Target, a tail protein from Pricia sp. (possibly a single domain of it): MSALRENAITLLESAVVDLQNADPKTTVFTVPTGKTMVVTHVVIRSPSGSLAGGTDFDIGSGANADTWRQTISLTSMTAVTDYMVIPSIAATPVKYTLEAAAAAFGIKPITGATADVTATMDVFGYLF

Starting nanobody, numbered sequentially rather than by an antibody scheme: QVQLVESGGGLVQAGGSLRLSCAASGFTVRNYDTYWYRQAPGKEREWVAAIEPYAGDPEYADSVKGRFTISRDNAKNTVYLQMNSLKPEDTAVYYCYVVLYQKYWGQGTQVTVSA

The site spans strands and loops of the target, with hydrophobic side chains (V16, P24), threonines (T27, T30, T118) and charges of both signs (D18, D23, K25, D116). The nanobody meets it with all three CDRs and some framework. Every structure and binding effect here is computed, and none is a laboratory measurement. Each variant is built on, and compared with, the best design so far, called the template.

## Variant 1: L100G

L100G in CDR3 is predicted to weaken binding sharply. The leucine only grazes target V16, yet with glycine the nanobody cannot be placed reliably. So small a contact hardly explains this; glycine may instead loosen the loop.

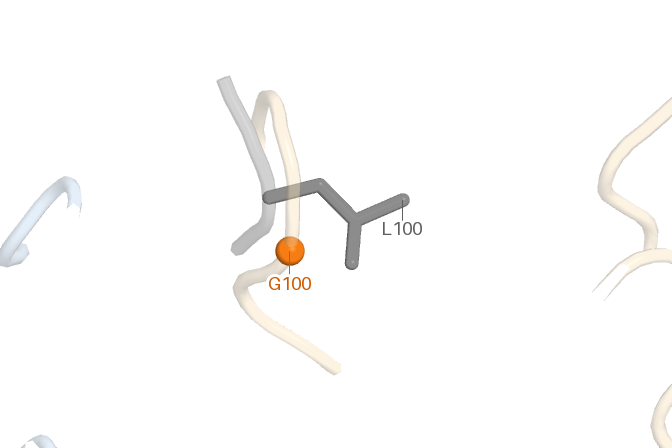
L100G, with no target residue near enough to draw; close-ups show old side chains in gray, new ones in orange and target residues in blue. Dashes in these pictures mark polar contacts in a single prediction; the text goes by what most predictions agree on, which may be fewer bonds.

## Variant 2: E52D

E52D in CDR2 is predicted to diminish binding greatly. The glutamate lies against target K25 and forms a salt bridge with it, whereas the variant has no dependable binding mode. Aspartate keeps the charge but is one methylene shorter, suggesting that reach matters.

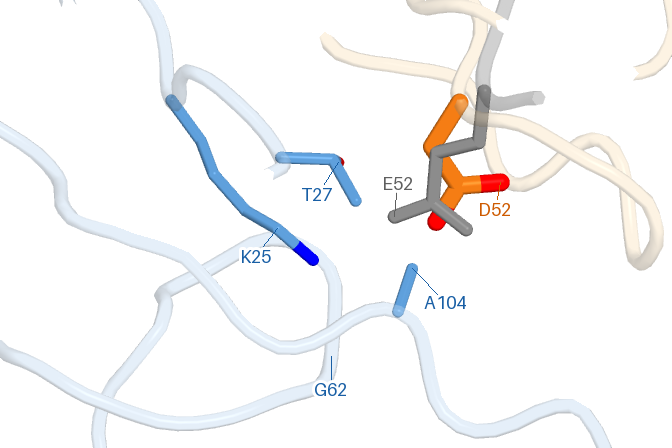
E52D near target K25, T27, G62 and A104.

## Variant 3: E52Q and Y54I

Together, E52Q and Y54I in CDR2 are predicted to weaken binding. Glutamine has the length of glutamate without its charge, and only brushes target K25, G62, A63 and A104. Isoleucine keeps the tyrosine's contact with target T30, so the lost salt bridge is the likelier cause.

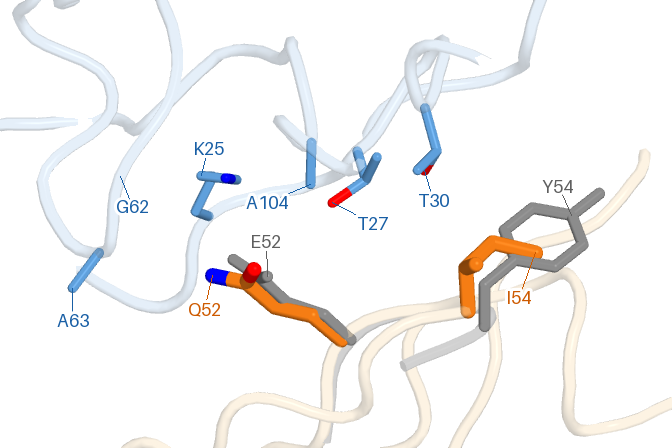
E52Q and Y54I with target K25, T30, G62, A63 and A104.

## Variant 4: A50V

Predicted binding is essentially unchanged by A50V in CDR2. Alanine touches target P24, while valine makes no lasting contact, so this contact seems to contribute little. The template keeps alanine.

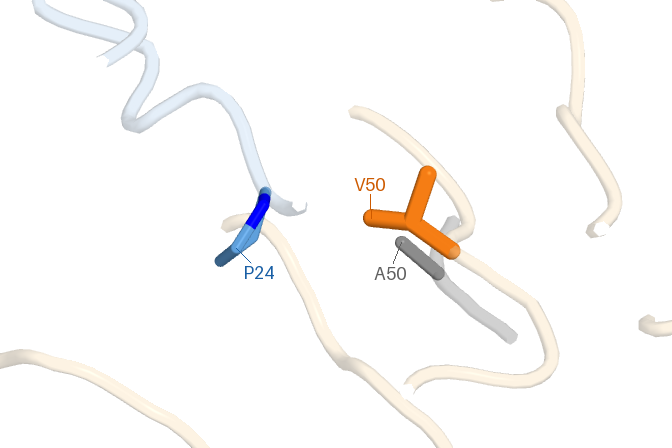
A50V beside target P24.

## Variant 5: E52F, V99A and Y101E

Combining E52F with V99A and Y101E in CDR3 is predicted to diminish binding severely, and no trustworthy complex emerges. Phenylalanine cannot form a salt bridge with target K25, alanine offers target V16 less surface than valine, and glutamate replaces a ring that skims V16. Their effects cannot be separated.

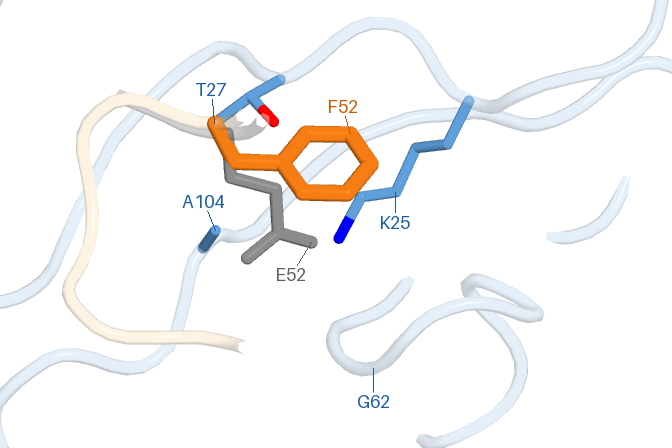
E52F laid onto the template's pose, near target K25, T27, G62 and A104.

## Variant 6: D33R and E59N

D33R in CDR1 with E59N in CDR2 is predicted to weaken binding substantially, leaving the docking uncertain. Binder D33 hydrogen-bonds to the backbone and side chain of target T27, a role poorly suited to long, positive arginine. Shortening binder E59 may also cost its contact with target A63.

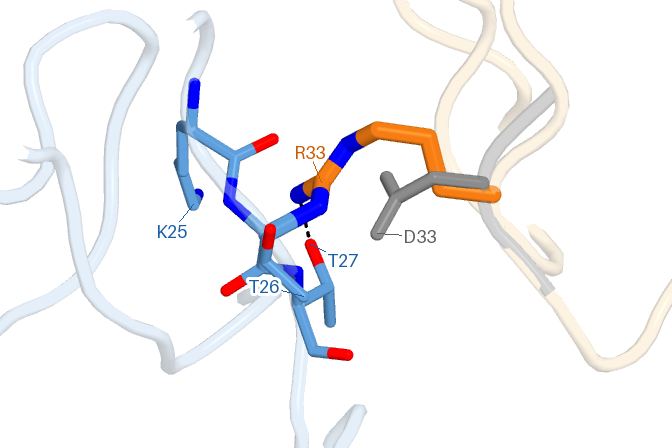
D33R near target K25, T26 and T27.

## Variant 7: Y97R, V99F and K103R

The CDR3 replacements Y97R, V99F and K103R are predicted to diminish binding heavily. In the template, Y97 hydrogen-bonds to target D18, V99 rests on target V16, and K103 forms salt bridges with target D18 and D116. The variant finds no convincing orientation. Added bulk could crowd this patch, but no single replacement can be blamed.

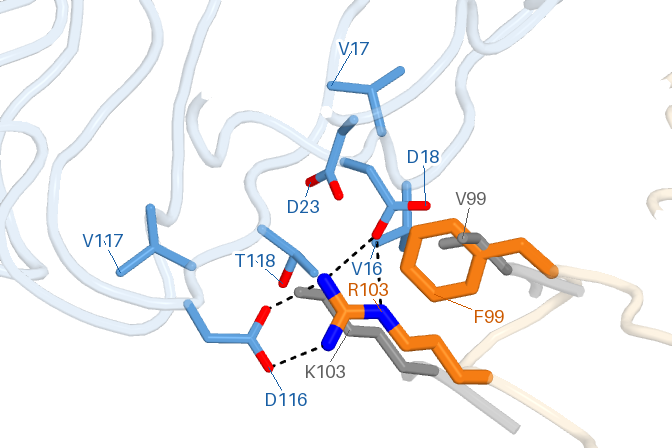
K103R and V99F among target V16, D18, D23, D116 and T118.

## Variant 8: Y35F, E59R and V99R

Y35F in CDR1, joined by E59R and V99R, is predicted to weaken binding drastically. Phenylalanine lacks the hydroxyl that bonds to the backbone of target K25, and the arginines bring bulk and charge to contacts with nonpolar target A63 and V16. Any of these might explain why the complex is unresolved.

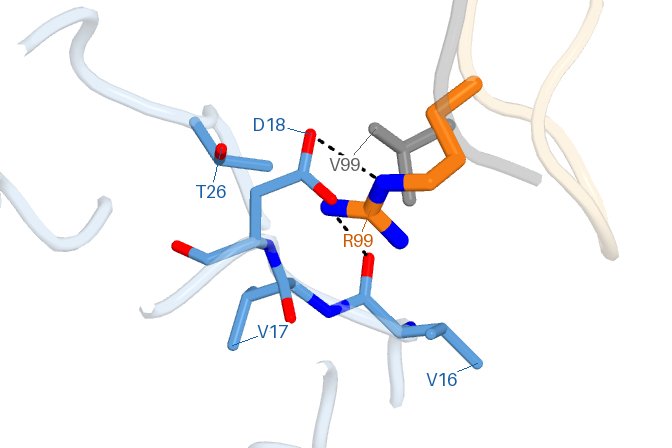
V99R near target V16, V17, D18 and T26.

## Variant 9: Y35E and Y101F

The pair Y35E and Y101F is predicted to diminish binding. Glutamate still touches target P24 but loses the tyrosine's hydrogen bond to the K25 backbone, while F101 grazes target V16 as before. Binder K103 gains a hydrogen bond to target Q20, apparently too little to compensate.

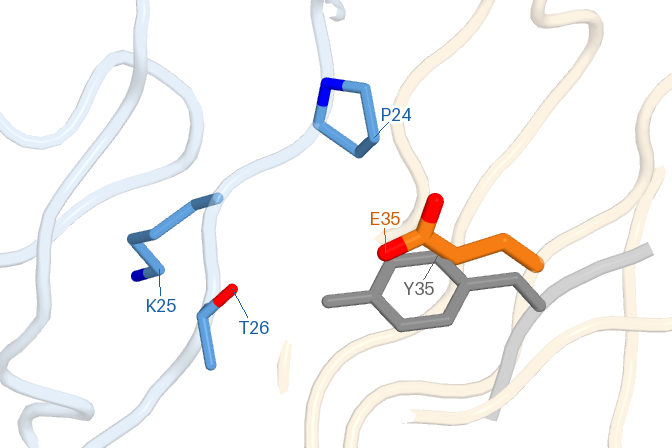
Y35E beside target P24, K25 and T26.

## Variant 10: Y54T and K103Q

Y54T with K103Q is predicted to weaken binding markedly, and the nanobody's position becomes unclear. Neutral glutamine cannot reproduce the lysine's salt bridges to target D18 and D116. Threonine also offers target T30 less surface, so both may contribute.

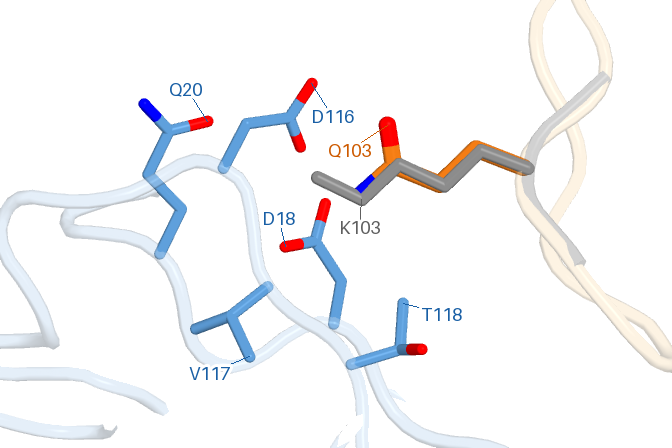
K103Q laid onto the template's pose, near target D18, Q20, D116 and T118.

## Variant 11: K103L

On its own, K103L is predicted to diminish binding greatly. Lysine runs along target D18, D116 and T118 and pairs its charge with the aspartates; leucine yields no credible complex. This isolates the position and suggests that a hydrocarbon side chain is not enough in this acidic patch.

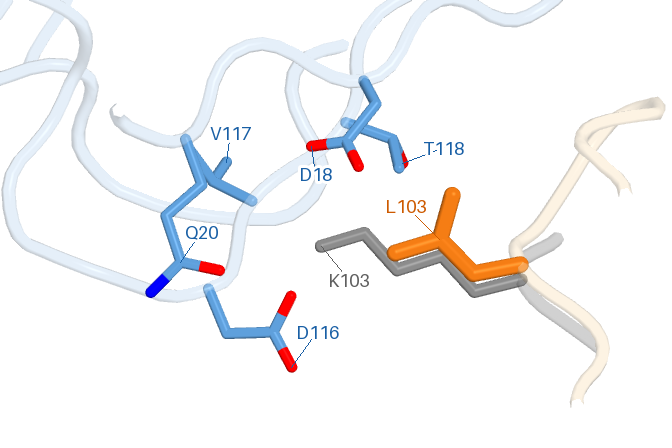
K103L laid onto the template's pose, near target D18, Q20, D116 and T118.

## Variant 12: V99I and Y101D

V99I with Y101D is predicted to boost binding, and both replacements enter the template. Valine contacts only target V16, whereas isoleucine, one carbon larger, also reaches V17, D18 and T118. Binder position 101 still just skims V16. A snugger fit at 99 is the plausible reason, though neither replacement is tried alone.

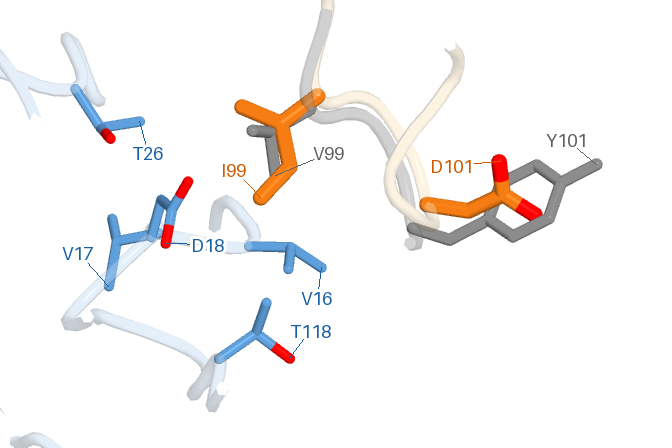
V99I and Y101D with target V16, V17, D18 and T118.

## Variant 13: A55Y

A55Y in CDR2 is predicted to strengthen binding and is carried forward. Alanine has no consistent contact, but tyrosine lies against target T30 and A102 and hydrogen-bonds to the backbone and side chain of T33. A ring with a polar tip appears well matched to this small, partly polar patch. Binder K103 also settles against target D18 and D116.

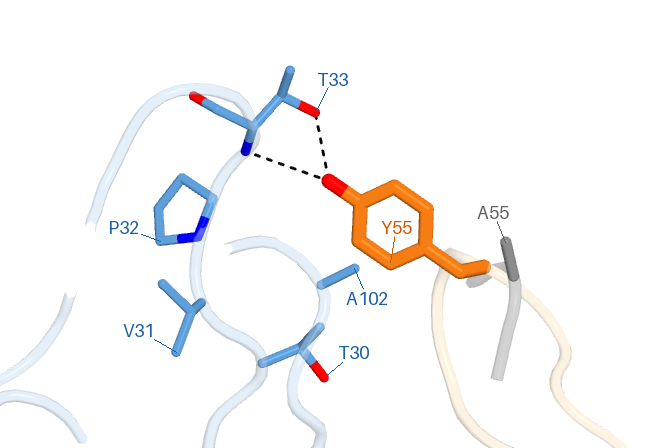
A55Y with target T30, V31, P32, T33 and A102.

## Variant 14: D33N and Y54R

Introducing D33N and Y54R is predicted to weaken binding sharply. Asparagine keeps the hydrogen bond to the backbone of target T27 but loses the one to its side chain. Arginine still touches target T30, while binder E52 loses a contact it has in the template with target A104. The carboxylate at 33 may matter, though the arginine could share responsibility.

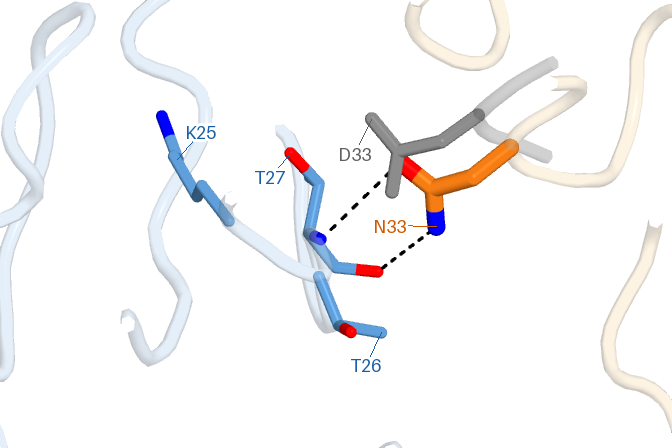
D33N near target K25, T26 and T27.

## Variant 15: Y35R and I99G

Y35R plus I99G is predicted to diminish binding severely, with no stable placement. Glycine removes the side chain covering target V16, V17, D18 and T118. Arginine is probably a poor substitute for the tyrosine that rests on target P24 and bonds to the K25 backbone.

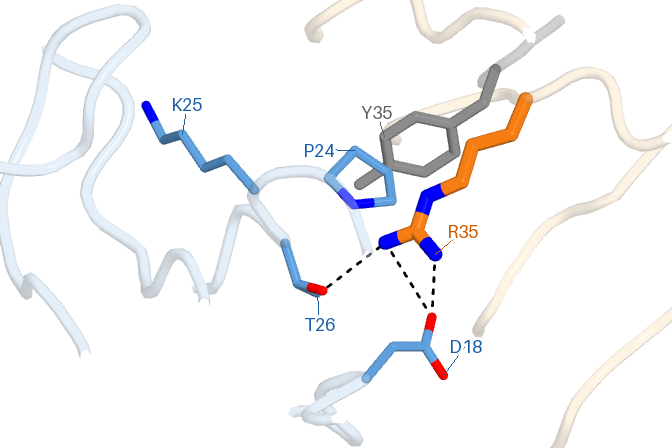
Y35R near target D18, P24, K25 and T26.

## Variant 16: Y54I, D57S and Y97R

Y54I, D57S and Y97R together are predicted to boost binding, and all three join the template. Arginine trades the tyrosine's hydrogen bond to target D18 for salt bridges with D18 and D23. Isoleucine maintains contact with target T30, and neither residue at CDR2 position 57 engages the target steadily. Binder I99 loses touch with target T118, and K103 lies less closely against D116.

Charge pairing is the likeliest gain, although it is not isolated. This also suggests that the losses in variants 3 and 7 owe more to the replacements accompanying Y54I and Y97R.

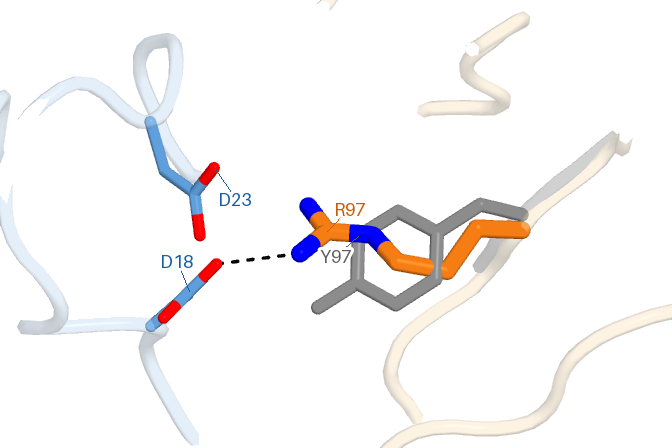
Y97R with target D18 and D23.

## Variant 17: D33G and E52P

D33G with E52P is predicted to weaken binding greatly, and the complex cannot be modelled with confidence. Glycine has no side chain to bond with target T27, while proline gives up the salt bridge to target K25 and may distort CDR2. The template stays as it is.

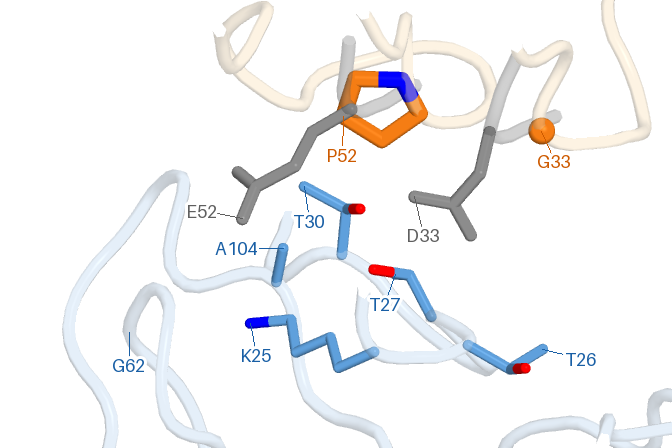
E52P and D33G near target K25, T27, T30 and A104.

## The final design and what the target wants

The best design is variant 16, carrying Y54I, A55Y, D57S, Y97R, V99I and Y101D. It is predicted to bind much more strongly than the starting nanobody, with a confidently modelled interface.

Final sequence: QVQLVESGGGLVQAGGSLRLSCAASGFTVRNYDTYWYRQAPGKEREWVAAIEPIYGSPEYADSVKGRFTISRDNAKNTVYLQMNSLKPEDTAVYYCRVILDQKYWGQGTQVTVSA

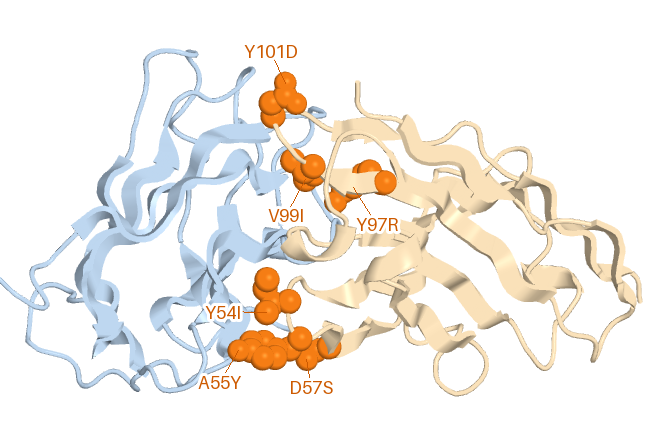
The final complex, with the target in pale blue, the binder in pale orange and side chains that differ from the start as orange spheres.

The predictions favor positive charge facing the target's acidic patch: binder R97 pairs with D18 and D23, and K103 with D18, D23 and D116. Opposite target K25 they favor a full-length glutamate at binder position 52. Hydrogen bonds appear best supplied by binder D33 to target T27 and binder Y35 to the K25 backbone, although those positions are only changed alongside others.

For shape, they favor a branched hydrophobic residue such as isoleucine at binder position 99, over target V16, and tyrosine at 55, reaching target T30, T33 and A102. Framework Y37 and W47 add contacts with target D23 and P24 but are never varied. Binder positions 50, 54, 57 and 101 seem to allow some change.

The predictions argue against shortening or neutralizing binder E52, removing the charge of K103, giving up the hydrogen bonds of D33 or Y35, and making position 99 much smaller or bulkier. They also disfavor glycine at binder position 100, even though its leucine hardly meets the target.